Student: The target is protein ApaG from Erwinia tasmaniensis.

Target sequence: MNDTPRVCVQVQSAYIESQSAPEEERYVFAYAVTIRNVGRIAVQLIGRYWLITNGNGRETEVQGEGVVGEQPHIEPGGEYQYTSGAVLETPIGTMQGHYQMIDADSENFRVEIPVFRLAIATHIH

Starting minibinder: QSLSEIVEQYLEELREALKRSPKAGRRKLREPLSYLFREYGPGDPETRRYLELAAEIMFPYLGI

Here is the predicted structure of the unmutated complex.
Amino acid sequence: MNDTPRVCVQVQSAYIESQSAPEEERYVFAYAVTIRNVGRIAVQLIGRYWLITNGNGRETEVQGEGVVGEQPHIEPGGEYQYTSGAVLETPIGTMQGHYQMIDADSENFRVEIPVFRLAIATHIH
Amino acid sequence: QSLSEIVEQYLEELREALKRSPKAGRRKLREPLSYLFREYGPGDPETRRYLELAAEIMFPYLGI
């Protein structure tokens, strides 16, 4: 009976106008991440990797342990939600990456984060 | 209770939690966002309003 962990990631972003300064090429965004364990075994998030690409194609990488100072355990059928921020030099950009996870059997695996857009409200269609 | 009133209540709860600590504020975001995304969807105007205003409130304490 080999259970494979199954984890879904959804991300929603928002432009933070009050903290942004377009005249200084500073565009601040929040991104809210929802991580759902849709499998039958518990998992733990232990690391993250982000590739952030601005509208000019310039890339920035972020790597670290956990998220928001935590390495959450997510029970089967459960979810973990957190919100963090990003700063771009352009009014549009993208983020993508993965989480490093451990399942209840101490097996390491990655959960891909599909690319999503960061964009100011006037650029949304 | 209307969705707009629910969102205002969530924002007030967030402000109160933040008075106690940045960690309390970060924790207070979790259930409201989970609920709004699940029950109303990420595209609902009130879900969007909560996300935007909560992000404004929490920005100094959001990490990358």

Tutor: Every structure and outcome here reflects a computed prediction of the interface, not a laboratory measurement.

Student: Do the binder changes F59L and L62F together improve binding?

Tutor: No, predicted binding is far worse. In helix 3, the smaller L59 still touches target Q19 and V28 but loses I16. In the terminal loop, F62 keeps target T83 and S84 and adds G85. Binder L51 also loses target Q12, and binder E56 its hydrogen bonds to the target backbone at E17 and S18. This round cannot separate the two changes.

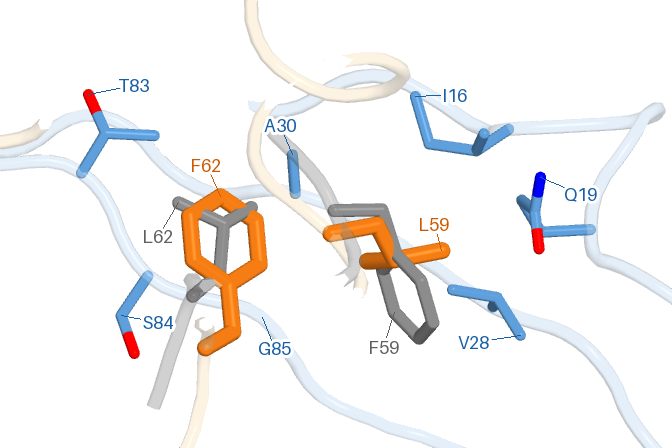
F59L and L62F near target I16, V28 and T83, with old side chains gray, new ones orange and target residues blue. In every panel, a dashed line is a polar contact in that particular model; only those that persist from model to model count as bonds in the text.

Student: Good or bad for binding: L33Y with R48M?

Tutor: Very bad, the prediction says. Y33, in helix 2, keeps target Q81 and reaches A32, which binder F37 lets go. In helix 3, binder R48 donates a hydrogen bond to the backbone of target S13; methionine's side chain cannot, and finds no lasting partner. Either change could be responsible.

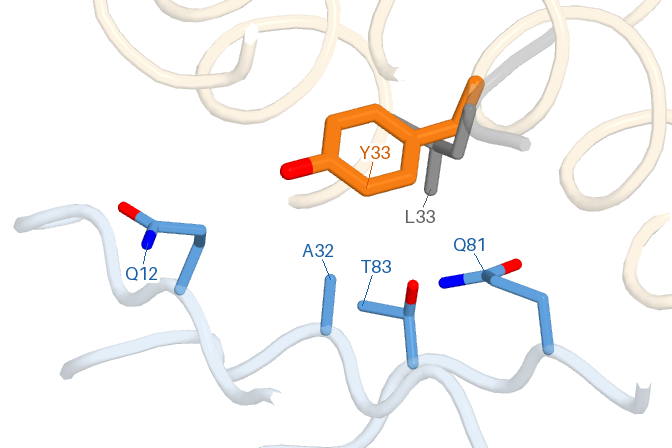
L33Y beside target A32 and Q81.

Student: Does R48Y alone hurt or help?

Tutor: It hurts predicted binding badly. Tyrosine lies against target A14 and A121 and hydrogen-bonds to the backbone of Y15, but the S13 bond goes, as do binder E56's bonds to the target backbone. With both replacements missing S13, arginine's long, flexible donor may suit this spot.

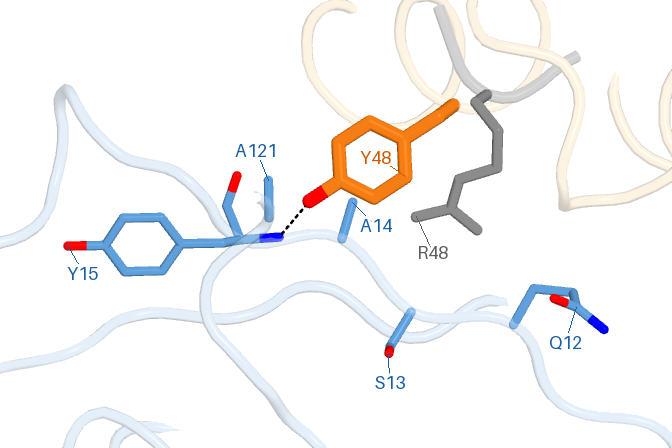
R48Y with target S13, A14, Y15 and A121.

Student: Which binds more tightly, the baseline or a variant with F59Y and L62S?

Tutor: The baseline, by a wide predicted margin. There, F59 rests on target I16, Q19 and V28, and L62 on target T83 and S84. The variant cannot be placed reliably, so its contacts are unknown. Making both side chains more polar may weaken that packing.

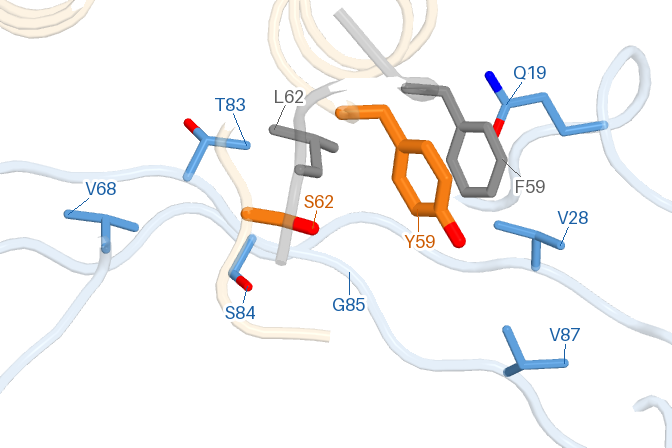
F59Y and L62S with target Q19, V28, T83 and S84.

Student: How do S34H and E52L rate together: helpful, harmful or neutral?

Tutor: Very harmful, as modelled. H34, in helix 2, keeps serine's hydrogen bond to target E79, and its backbone bonds to Q81. In helix 3, E52 only grazes target A14, whereas L52 settles on I16. However, binder A55 loses I16, and E56 again loses its bonds to the target backbone. These exchanges don't clearly explain so large a drop.

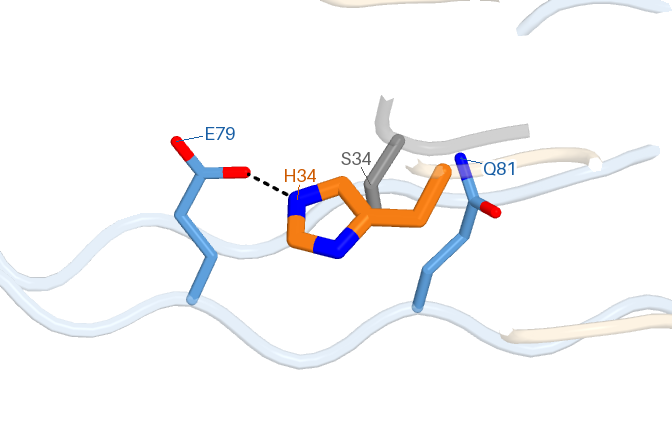
S34H next to target E79 and Q81.

Student: Does R30T with F59M reduce binding?

Tutor: Yes, predicted binding falls. R30, in helix 2, forms a salt bridge with target E70 and both hydrogen-bonds to and leans on Y80. The short, neutral threonine instead meets target Q81, Y82 and T83, while M59 retains only Q19. The whole binder shifts, and its L33, S34 and P42 lose contacts too.

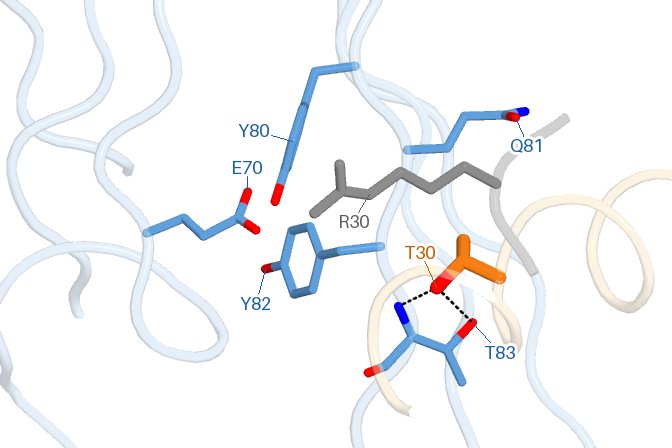
R30T among target E70, Y80, Q81, Y82 and T83.

Student: Does R30M by itself improve binding?

Tutor: No, it makes computed binding far worse, with no dependable placement on the target. Methionine is long but lacks arginine's charge and hydrogen-bond donors. This suggests that the links to target E70 and Y80 help position the binder.

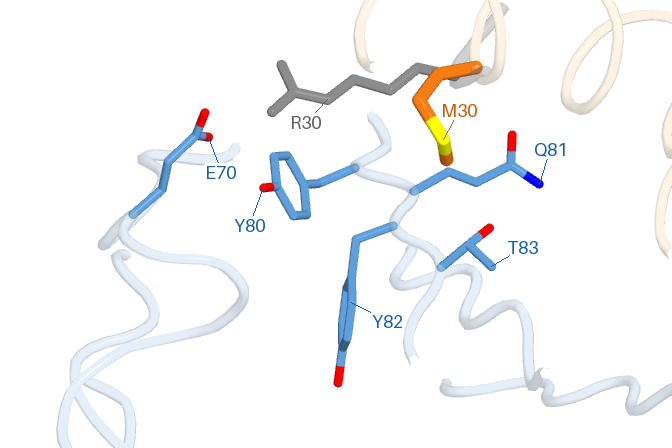
R30M with target E70 and Y80.

Student: Are G63T and I64T together good or bad for binding?

Tutor: Good, in the prediction, and this becomes the baseline. At the binder's tail, T63 preserves glycine's backbone bonds to target S84 and G85. T64, like isoleucine, contacts target R48 and V62, but trades a bond to S84 for bonds to the G85 backbone, including through its hydroxyl. That polar group may help, though the pair shares the credit. Binder L62 loses target T83, and binder E56's bonds to the target backbone vanish here too, so their loss alone is unlikely to explain earlier drops.

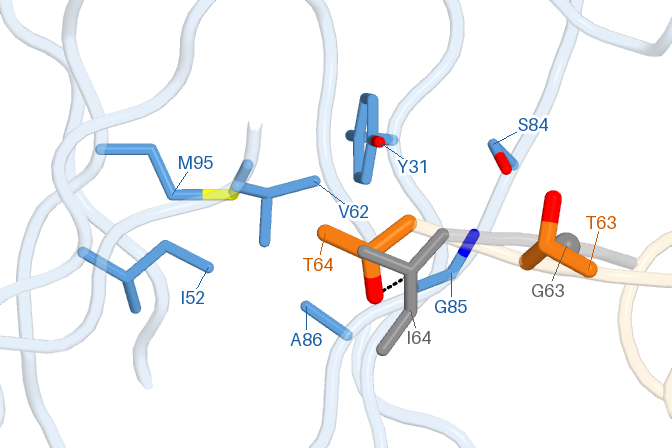
G63T and I64T near target V62, S84 and G85.

Student: On this new baseline, does F37D hurt or help?

Tutor: It is predicted to hurt greatly. F37, in helix 2, covers target Q12 and A32. Aspartate gives that up for a salt bridge with target R36. A charge pair, which competes with water, apparently cannot replace a ring lying across these strands.

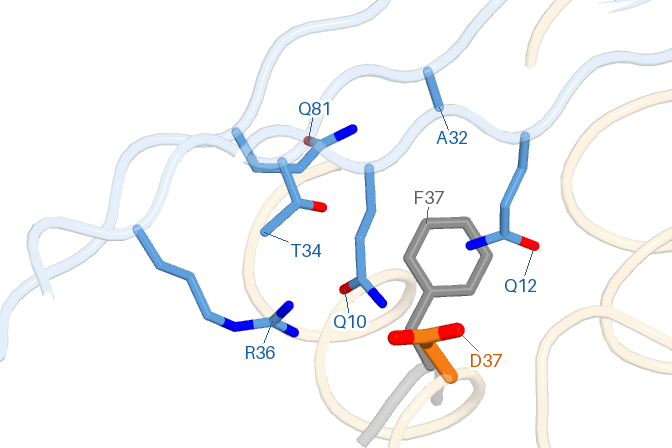
F37D with target Q12, A32 and R36.

Student: Compare T64H with the baseline: which binds more tightly?

Tutor: The baseline is expected to, by far. Histidine keeps target R48 and V62, touches I52 and A86, and bonds through its backbone to S84, but loses threonine's bonds to G85. The bulkier ring may be unable to match the small hydroxyl's geometry.

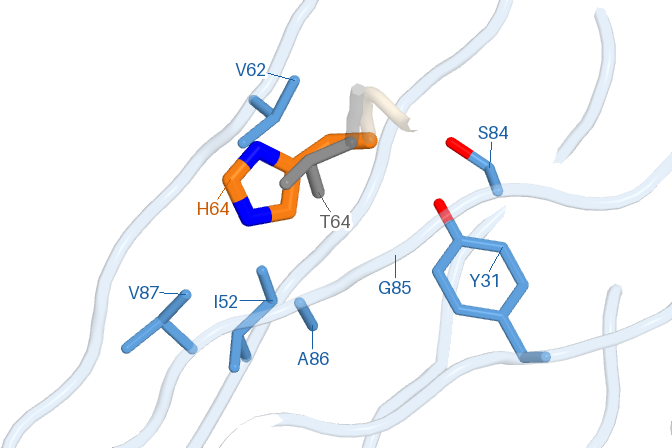
T64H among target I52, V62, G85 and A86.

Student: Rate L51F: helps, hurts or neutral?

Tutor: It helps predicted binding and is carried forward. L51, in helix 3, touches target Q12 and A14. Phenylalanine keeps both and extends over S13, A30, Y31 and A32. The small alanines probably leave a shallow surface on the sheet that suits a broad, flat ring.

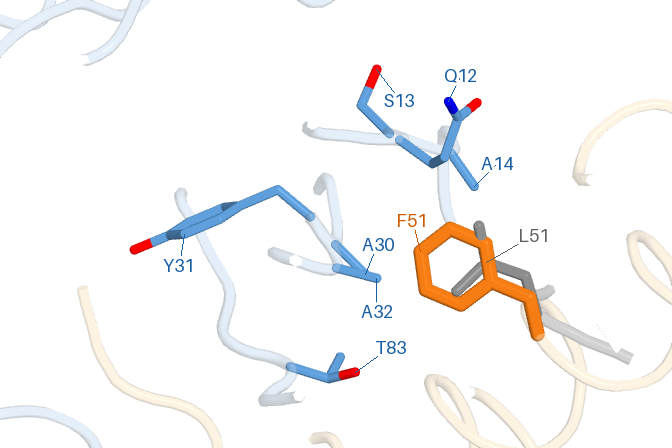
L51F with target Q12, A14, A30 and A32.

Student: Does L62F on its own reduce binding?

Tutor: No, modelled binding increases, and F62 joins the baseline. In the design carrying F51, L62 already touches target T83, S84 and G85, just as phenylalanine does. Binder T63 and T64 even lose their backbone-to-backbone bonds with G85, so the contacts don't explain the gain; perhaps the ring fits more snugly. The first round's drop may therefore stem from F59L, although the surrounding design differs.

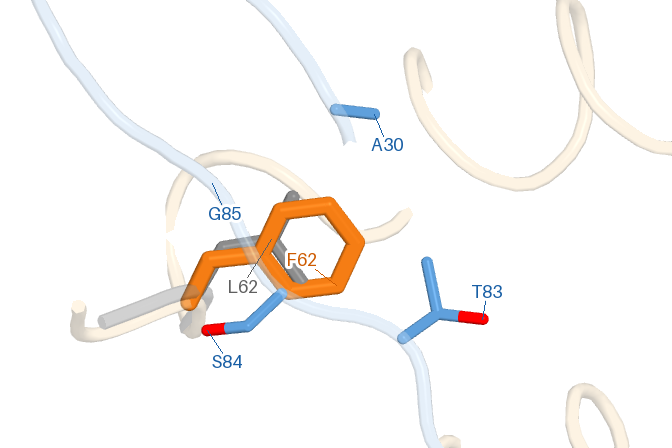
L62F beside target T83, S84 and G85.

Student: Does F62T improve binding?

Tutor: No, it comes out worse in the prediction. Threonine holds target S84 but loses T83 and G85, and binder L29 also leaves T83. New contacts from binder F37 and E52 evidently don't compensate. Position 62 seems to prefer a large nonpolar side chain.

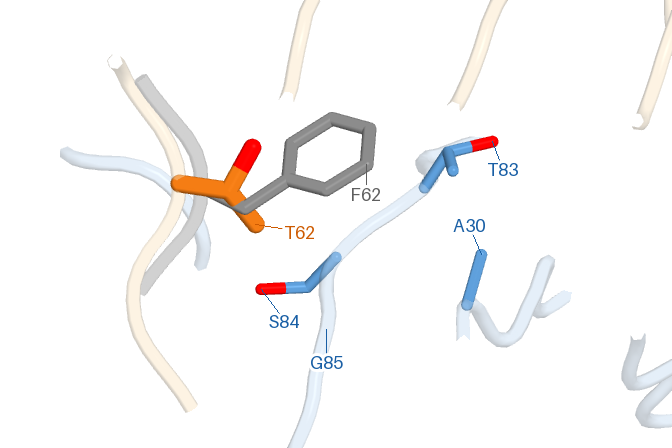
F62T beside target T83, S84 and G85.

Student: Good or bad for binding: P42L?

Tutor: Bad, as computed. Either residue touches target Q12 from the loop between helices 2 and 3. Binder A55 gains target I16, but binder R48 loses its bond to target S13. Proline's rigidity may help hold the next helix in position.

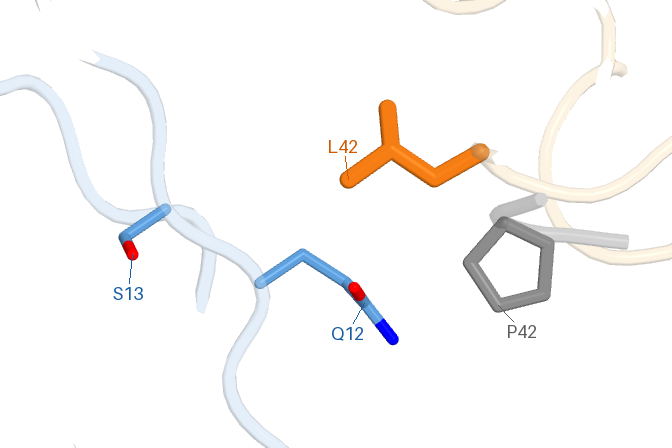
P42L near target Q12 and S13.

Student: Say whether F51R with T64V hurts or helps.

Tutor: The pair sharply hurts predicted binding. Of the target patch under F51, arginine keeps only Q12. V64 touches target W50 and V62 but has no hydroxyl for G85, and its backbone loses the bonds that T64 now makes to target Y31 and W50. Binder L29, R48 and E56 lose contacts as well. Both changes plausibly contribute.

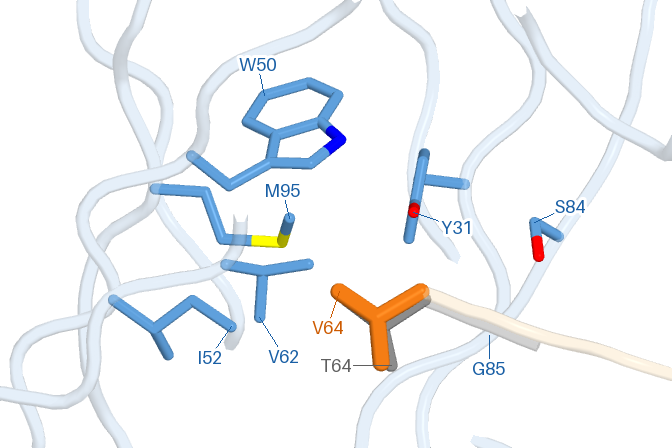
T64V with target Y31, W50, V62 and G85.

Student: Which binds more tightly, T64P or the baseline?

Tutor: The baseline, according to the prediction. Proline retains target R48 and V62 but drops the hydrogen bonds to Y31, W50 and G85. It lacks a hydroxyl and restricts the backbone, and either could matter.

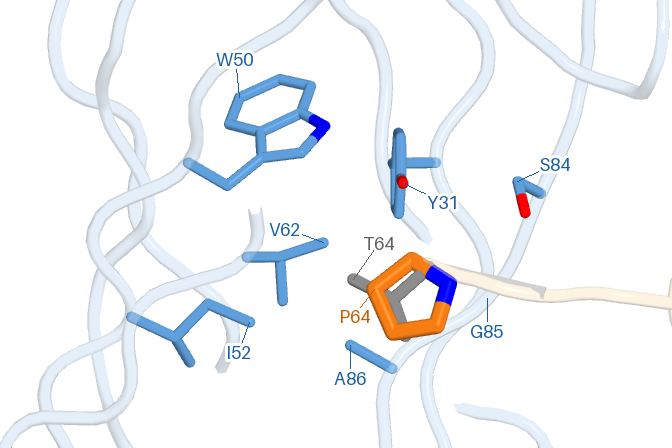
T64P among target Y31, W50, V62 and G85.

Student: And T64I: helps, hurts or neutral?

Tutor: It hurts modelled binding. Restoring the original isoleucine keeps target R48 and V62 and adds A86, but again forfeits the bonds to Y31, W50 and G85. Since binder T63 stays, this isolates a benefit of T64 in this design, probably its hydrogen bonding.

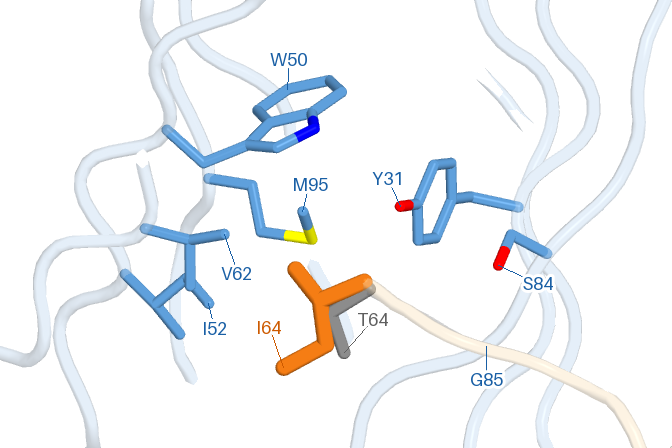
T64I near target Y31, W50, V62 and G85.

Student: Which design is best overall?

Tutor: The one carrying L51F, L62F, G63T and I64T. It is predicted to bind far better than the start, with a confidently modelled interface.

Its sequence: QSLSEIVEQYLEELREALKRSPKAGRRKLREPLSYLFREYGPGDPETRRYFELAAEIMFPYFTT

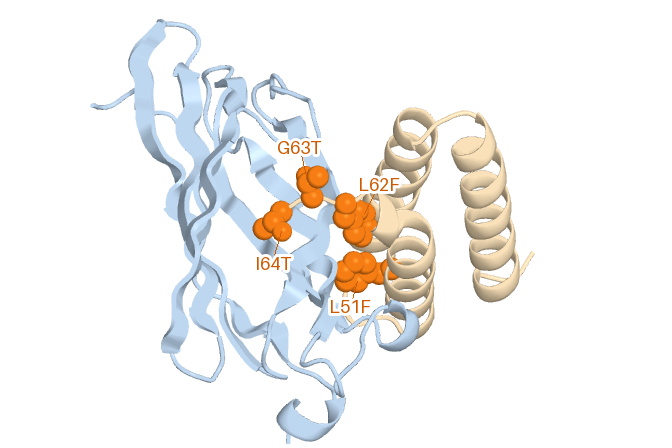
The final complex, with the target pale blue, the binder pale orange and side chains that differ from the start as orange spheres.

Student: What does this target want from a binder?

Tutor: The predictions favor aromatic rings across its strands: binder F37 on target Q12 and A32, F51 over the patch around target A14 and A30, and F62 along target T83 to G85. Binder F59, on target Q19 and V28, also looks worth keeping, though it is only ever changed alongside another residue.

Around those rings, they favor well-placed polar groups: arginine at binder position 30 for target E70 and Y80, arginine at 48 for the backbone of target S13, and threonine at 64 for the backbone of target G85. Proline is preferred to leucine at binder position 42.

They argue against swapping the rings for small or charged side chains, replacing those arginines with neutral ones, or removing the hydroxyl at 64. Extra contacts alone are a poor guide, since several variants gain some and still lose predicted binding.